# Shaping a minibinder against a PemK/MazF toxin

The target was a PemK/MazF family toxin from a type II toxin-antitoxin system in Actinomycetes.

Target sequence: MISNPVIHGGVYLVKDSAITLPPNDERQVHDERRPVVVLSGPNTNSFAGWRTVLVAPVSSSTSLKTGYCVKISAGEGGLPKKCWVRVLAVQPLLKSDLEDRLGVLPGDRLEEIQARLFQYLGLPIEDLDEPDL

Starting binder, an 84-residue helical miniprotein: NEEEVAQALAALALAFEFLLQLNEGNERKVAEIQAAREEFHRKLAEAREDYERNRENMSEEEYDARRRQILEEALARLREILRQ

Structure prediction before any mutation:
């Protein structure tokens, strides 16, 4: 069954309590919900036998920002304000943890996130400077 | 520490998905990447089961070291596949 599949690059709300990275006591938690970006691909996202997705949380705070964070402009992905995707906080969530979808990130943002991930892992990518941690 | 290992493992799991899409149409590379992904997940599941079974005799540091080794082996295999 493929109705209501989880969308690669989709920006979803989740309960803040579902997020384990960054640790709760190190982030600004003033809302019950937090946006996340789904980074896992459509194959596993749509397969009912696979219960998890890989996400990165989105934050408007700069307190935990690293050079690996990807900036999102206001309006992209349905996000109302400038914010950052915390690429190094990539983590699994249950598909059932995902609530309302706010939008979908544009492809060039997703490519930027992919590049940061490959840099972090030391996988081959074209010449990019290593971001500061 | 455990959070850094968990982050790296999640990042690699995601990298497999990106690499499968980037190499779509190259049947040999796709098959090799899929085999590496299956081995990676199999070894991680085996490590978790062993740790849970031997909690009284296996330190958290030993478990973390084993998972780091699994990560490093998977990355080395991916680098070899991608150099072709």
């Amino acid at each position: 069954m493929i109705s209501n599949p989880v969308i690669h690059g989709g920006v979803y709300l989740v309960k803040d309590s579902a997020i384990t990275l960054p640790p709760n006591d190190e982030r600004q938690v003033h809302d019950e919900r937090r946006p996340v970006v789904v980074l896992s691909g459509p194959n596993t996202n749509s397969f009912a036998g696979w219960r998890t997705v890989l996400v990165a949380p989105v934050s408007s705070s700069t307190s935990l920002k690293t050079g690996y964070c990807v900036k999102i402009s206001a309006g992209e992905g349905g996000l109302p304000k400038k914010c950052w995707v915390r690429v190094l906080a990539v983590q699994p969530l249950l598909k059932s943890d995902l609530e309302d979808r706010l939008g979908v990130l544009p492809g060039d943002r997703l490519e930027e996130i992919q590049a940061r991930l490959f840099q972090y892992l030391g996988l081959p990518i074209e010449d990019l400077d290593e971001p500061d941690l | 520490n455990e959070e850094e290992v968990a982050q790296a493992l999640a990042a690699l799991a995601l990298a497999f998905e990106f690499l499968l899409q980037l190499n779509e149409g190259n049947e040999r590379k796709v098959a090799e990447i899929q085999a590496a992904r299956e081995e990676f997940h199999r070894k991680l599941a085996e490590a978790r089961e062993d740790y849970e079974r031997n909690r009284e005799n296996m330190s958290e540091e030993e478990y973390d070291a084993r998972r780091r080794q699994i990560l490093e082996e998977a990355l080395a295999r991916l680098r070899e596949i991608l150099r072709q």

The site was largely hydrophobic. It included a target helix bearing Gln114, Leu117, Phe118, Tyr120 and Leu121, the following loop through Pro124, and neighbors such as Leu39, Leu54 and Val90. The binder faced it with helices 1 and 3.

Every structure and binding effect here was computed, not measured. Each design was built from and compared with the best one so far, called the reference.

## 1. Ala8 to Lys, Phe18 to Met

In binder helix 1, Ala8 grazed target Tyr120 and Leu121, while Phe18 lay against Gln114, Leu117 and Phe118. In simulations, the variant bound far more favorably and became the reference.

Lys8 now packed against Tyr120 and Leu121, probably using its long hydrocarbon stem, although binder Ala11 lost Tyr120. Flexible Met18 kept the ring's partners. Neither substitution could be credited separately.

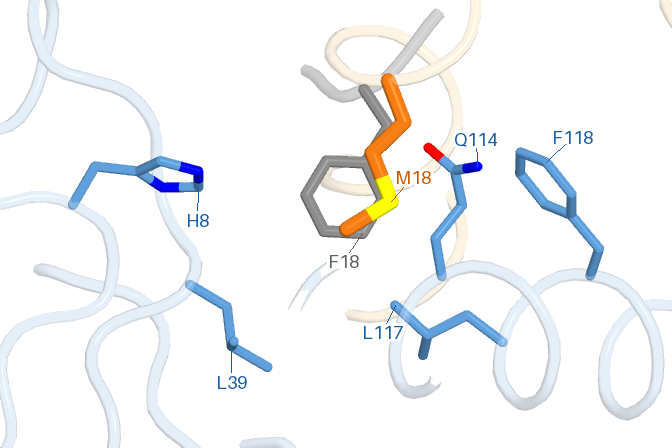
Phe18 to Met, with the old side chain gray, the new one orange, and target residues including Gln114, Leu117 and Phe118 blue. Here and below, any dashes link polar atoms that lie close in one sampled model; a bond that most other predictions lack is treated as absent in the text.

## 2. Leu75 to Phe

Binder Leu75, in helix 3, rested on target Leu121 and Leu123. Put simply, Phe made the predicted grip much weaker.

No reliable bound arrangement emerged. A rigid ring may have been too bulky for this meeting of leucines.

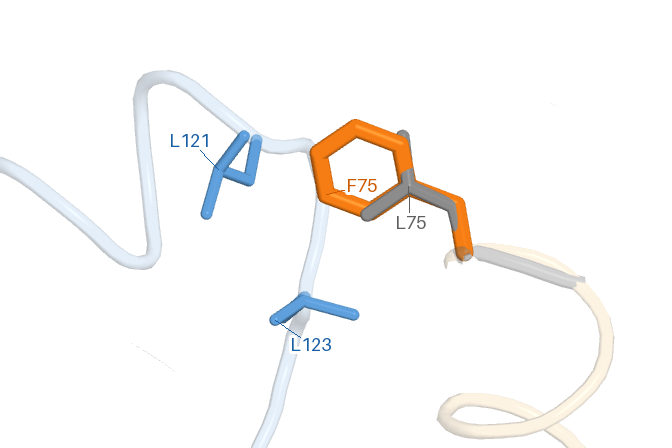
Leu75 to Phe, overlaid on the reference pose, beside target Leu121 and Leu123.

## 3. Gln7 to Asn

Binder Gln7, in helix 1, lightly brushed target Leu88, Ala89, Val90 and Tyr120. Shortening it to Asn hurt predicted binding badly.

The binder could not be placed with confidence, a failure those light contacts did not explain.

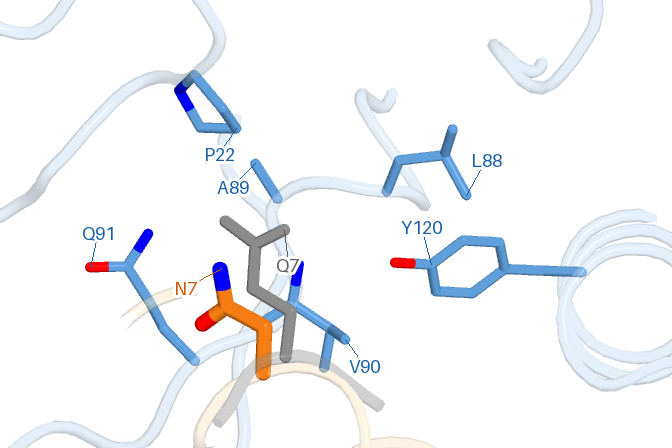
Gln7 to Asn, overlaid on the reference pose, near target Leu88, Ala89, Val90 and Tyr120.

## 4. Ala11 to Lys, Leu19 to Gln

Along binder helix 1, Ala11 touched target Leu121 and Leu19 touched Phe118. The simulated variant bound far less favorably than the reference.

Its position became uncertain. Both substitutions put polar groups against hydrophobic surface, and Lys11 may also have lacked room.

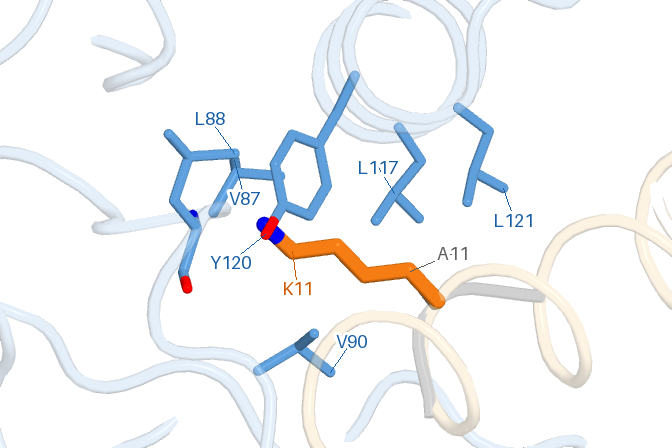
Ala11 to Lys, overlaid on the reference pose, among target Val90, Leu117, Tyr120 and Leu121.

## 5. Glu39 to Asp

Binder Glu39, in helix 2, had no lasting target contact. With Asp there, the binder was expected to hold much less tightly.

No trustworthy complex resulted. Asp suits helices less well than Glu, but the contacts offered no explanation.

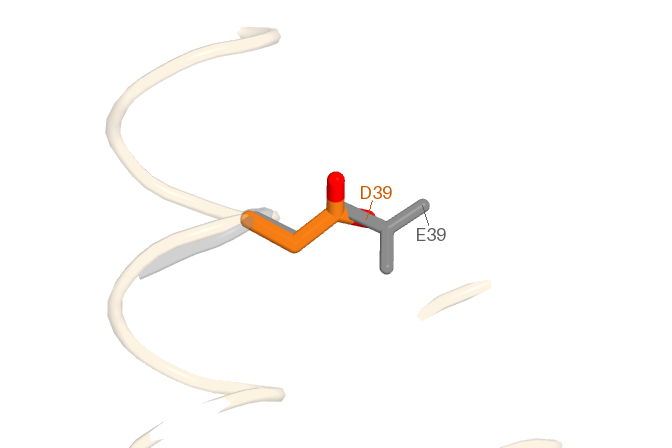
Glu39 to Asp, overlaid on the reference pose, with no target residue close enough to draw.

## 6. Leu12 to Val

Binder Leu12, in helix 1, leaned on target Leu121. Valine helped predicted binding, and this design became the reference.

Val12 kept that contact. Elsewhere, binder Glu17 gained a hydrogen bond to target Thr44, while Leu75 lost Leu123. The smaller side chain may have let helix 1 settle differently.

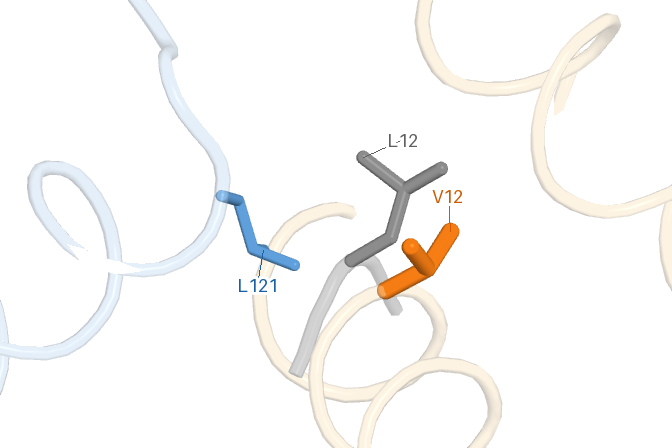
Leu12 to Val beside target Leu121.

## 7. Lys8 to Phe, Leu14 to Arg, Ala15 to Glu

In binder helix 1, Lys8 contacted target Tyr120, and Leu14 nestled among Leu39, Leu54 and Leu117. Ala15 skimmed Leu117, Phe118, Leu121 and Leu123. Simulated binding was far less favorable.

The complex was left unresolved. Burying the charges of Arg14 and Glu15 among leucines was a likely cost, though Phe8 may have contributed.

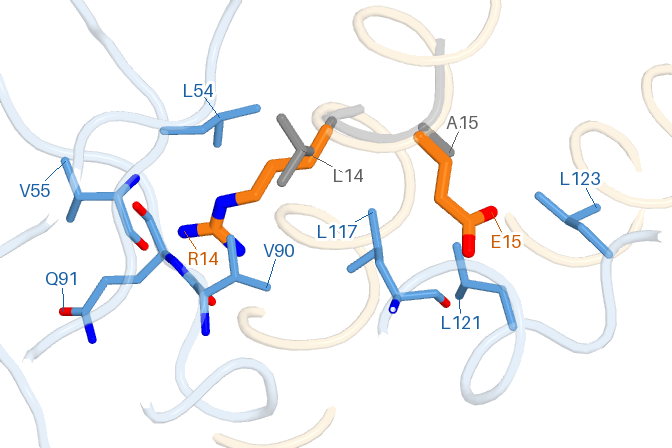
Leu14 to Arg and Ala15 to Glu, overlaid on the reference pose, near target Leu54, Leu117 and Leu121.

## 8. Glu3 to Tyr, His41 to Gln, Arg79 to Leu

Binder Glu3 touched target Pro22, and His41 had no steady partner. Arg79, in helix 3, hydrogen-bonded to the backbone of target Leu121 and Gly122. Together, the substitutions greatly loosened the predicted hold.

No dependable pose remained. Leucine's side chain cannot donate hydrogen bonds, making position 79 the leading suspect.

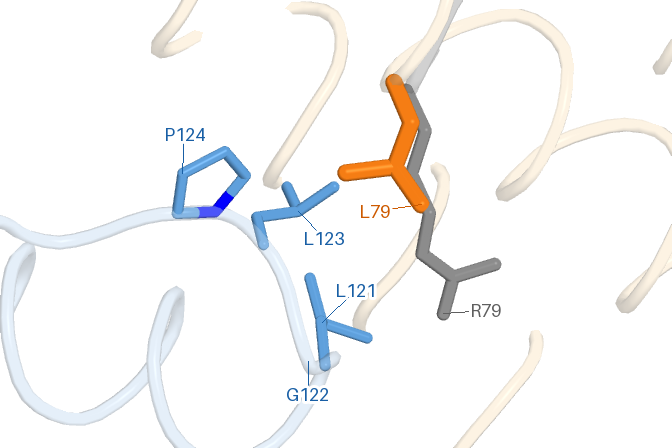
Arg79 to Leu beside target Leu121, Gly122, Leu123 and Pro124.

## 9. Leu22 to Trp, Leu82 to Phe

Binder Leu22, in helix 1, met target Phe118, and Leu82, in helix 3, met Pro124. This pair hurt modelled binding severely.

Trp22 retained Phe118, and Phe82 reached Phe118 and Leu123 as well as Pro124. However, binder Arg79 lost its hydrogen bonds to the target backbone. The added bulk may have displaced it, at a cost that extra packing did not repay.

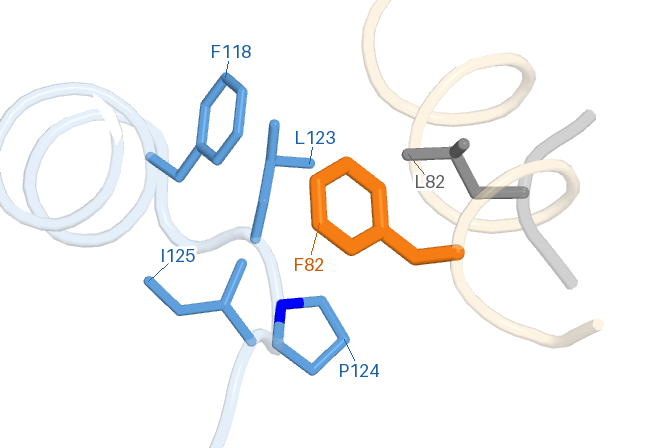
Leu82 to Phe among target Phe118, Leu123, Pro124 and Ile125.

## 10. Lys8 to Met, Arg79 to Tyr

Binder Lys8 lay on target Tyr120, while Arg79 bonded to the backbone of Leu121 and Gly122. In simulations, the variant bound much less favorably.

It had no convincing placement. Tyrosine probably could not reproduce arginine's hydrogen bonding, consistent with design 8, although neither design changed Arg79 alone.

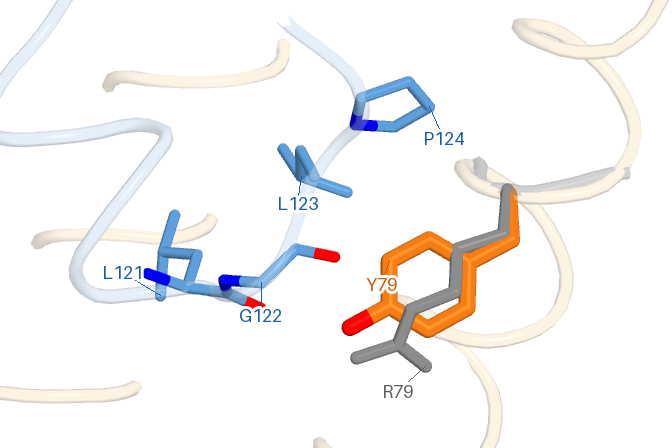
Arg79 to Tyr, overlaid on the reference pose, near target Leu121 and Gly122.

## 11. Gln7 to Asn, Ala10 to Ser, Glu49 to Ala

Binder Gln7 now touched target Pro22, Ala10 rested on Val90, and Glu49, in helix 2, lacked a stable contact. The combination tightened predicted binding and became the reference.

Asn7 hydrogen-bonded to the Val90 backbone, Ser10 still packed on Val90, and Ala49 remained unengaged. Asn7 had fared badly in design 3, so its effect apparently depended on context, perhaps Ser10 or the inherited Val12.

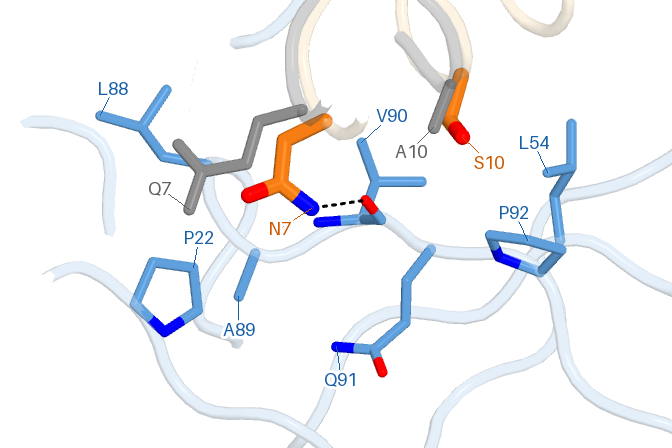
Gln7 to Asn and Ala10 to Ser near target Pro22, Ala89 and Val90.

## 12. Glu3 to Val, His41 to Asp

Binder Glu3 grazed target Thr20 and Pro22, while His41, in helix 2, made no regular contact. These substitutions left predicted binding about the same and were not kept.

Neither new residue engaged the target steadily, though binder Ala11 regained Tyr120. Both positions seemed peripheral.

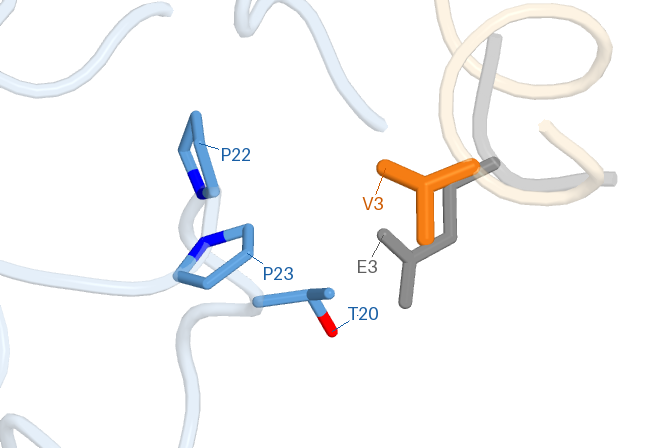
Glu3 to Val near target Thr20, Pro22 and Pro23.

## 13. Met18 to Trp, Asp64 to Ser

Binder Met18 packed against target Gln114, Leu117 and Phe118, and Asp64, in helix 3, had no consistent partner. The simulated variant bound about as favorably as the reference, which stayed.

Trp18 kept those contacts, packed on Leu39 and hydrogen-bonded to its backbone, while Ser64 stayed uninvolved. Binder Glu17 lost its packing on target Ser40, possibly offsetting the gain.

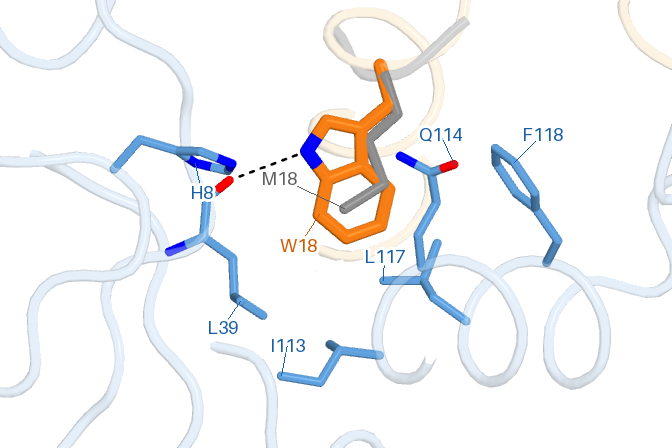
Met18 to Trp among target Leu39, Gln114, Leu117 and Phe118.

## 14. Ala13 to Gly, Glu17 to Gln

In binder helix 1, Ala13 just reached target Leu54. Glu17 lay against Ser40 and hydrogen-bonded to Thr44 and the Gly41 backbone. The variant was predicted to stick far less tightly.

Gly13 still brushed Leu54. Gln17 kept Ser40 and Gly41 but lost Thr44, and binder Asn7 lost its bond to Val90. A neutral amide may have been a poorer acceptor than the carboxylate, and glycine may have loosened the helix.

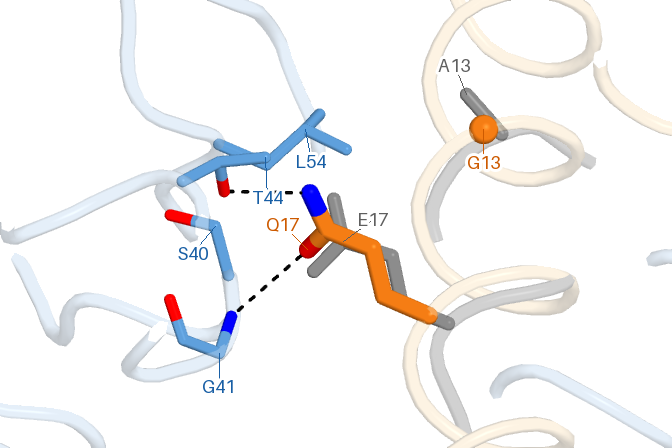
Glu17 to Gln and Ala13 to Gly near target Ser40, Gly41, Thr44 and Leu54.

## 15. Ala13 to Tyr, Glu17 to His

Binder Ala13 again started at the edge of target Leu54, with Glu17 engaging Ser40, Gly41 and Thr44. These substitutions did great harm to computed binding.

No clear binding mode emerged. Histidine probably could not match the carboxylate's bonds, and tyrosine may have crowded Leu54.

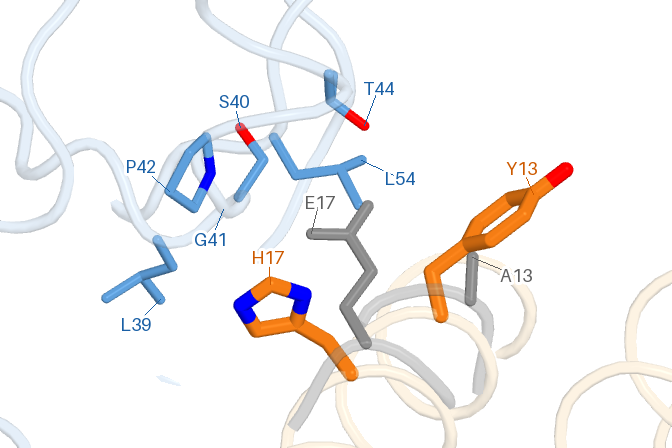
Glu17 to His and Ala13 to Tyr, overlaid on the reference pose, near target Gly41, Thr44 and Leu54.

## 16. Ala13 to Ser, Leu78 to Gly

Binder Ala13 lightly touched target Leu54, and Leu78, in helix 3, packed against Leu123. Simulations favored this variant far less than the reference.

Its docking was uncertain. Gly78 removed a hydrophobic side chain and probably weakened its helix, though every design replacing Ala13 had also fared poorly.

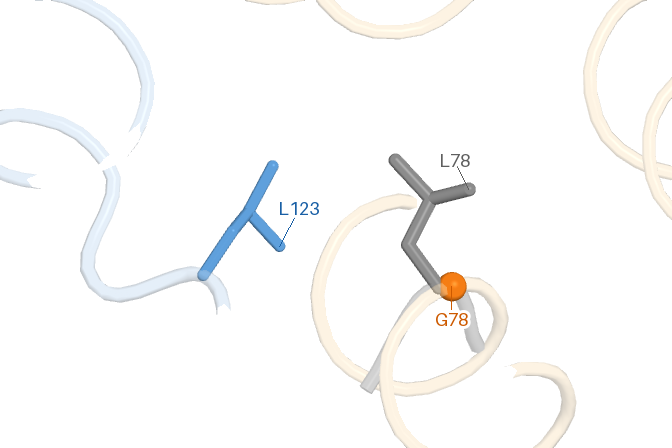
Leu78 to Gly, overlaid on the reference pose, beside target Leu123.

## 17. Glu3 to Ile, Asn7 to His

Early in binder helix 1, Glu3 skimmed target Thr20 and Pro22, and Asn7 bonded to the Val90 backbone. The pair strengthened predicted binding and was kept.

Ile3 only brushed Thr20 and Leu21, while His7 traded the hydrogen bond for packing on Thr20 and Ala89. Binder Lys8 gained Leu121 and Leu14 gained Val90, though Ala11 lost Leu117. Better packing along the helix may have outweighed the losses.

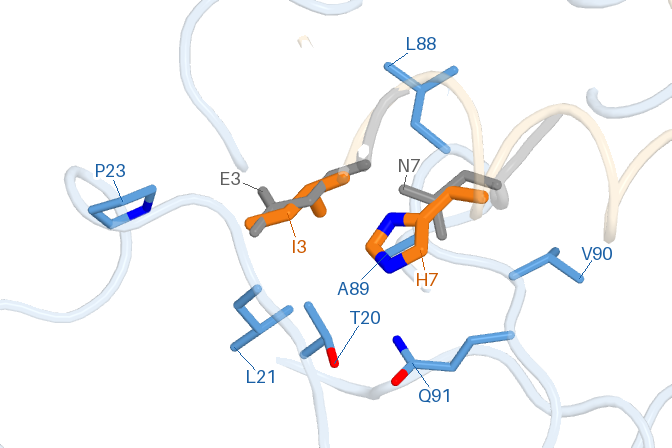
Asn7 to His and Glu3 to Ile near target Thr20, Leu21, Ala89 and Val90.

## What the target wants from a binder

Design 17 was the best overall, with a confidently modelled interface and far better predicted binding than the start. It carried Ile3, His7, Lys8, Ser10, Val12, Met18 and Ala49.

Final sequence: NEIEVAHKLSAVALAFEMLLQLNEGNERKVAEIQAAREEFHRKLAEARADYERNRENMSEEEYDARRRQILEEALARLREILRQ

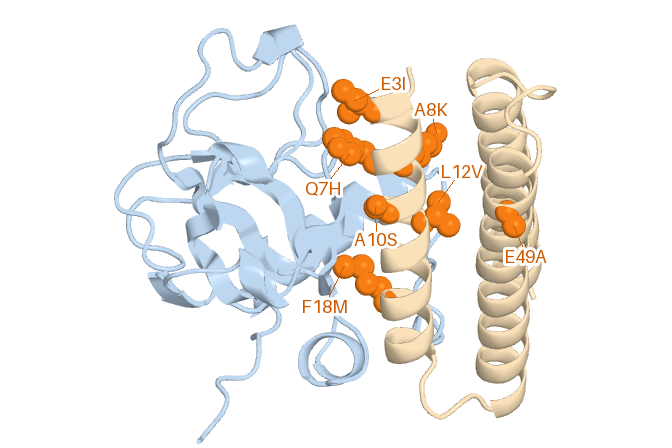
The final complex, with the target pale blue, the binder pale orange, and side chains differing from the start as orange spheres.

The predictions favored a mostly nonpolar face on binder helix 1: Leu14 among the target's leucines, small residues at 10, 11, 13 and 15, Val12 against Leu121, and Leu19 and Leu22 against Phe118. Position 18 accommodated a large hydrophobic side chain, either Met or Trp. His7 and Lys8 added packing at the edge, while Leu75 and Leu78 on helix 3 covered target Leu121 and Leu123.

The favored polar anchors were binder Glu17, bonding to target Gly41 and Thr44, and Arg79, bonding to the backbone of Leu121 and Gly122. Designs that replaced either fared much worse, though always with accompanying substitutions. The predictions also argued against charges in the hydrophobic center, glycine in the contacting helices, and aromatic bulk at position 75 or at 22 and 82 together.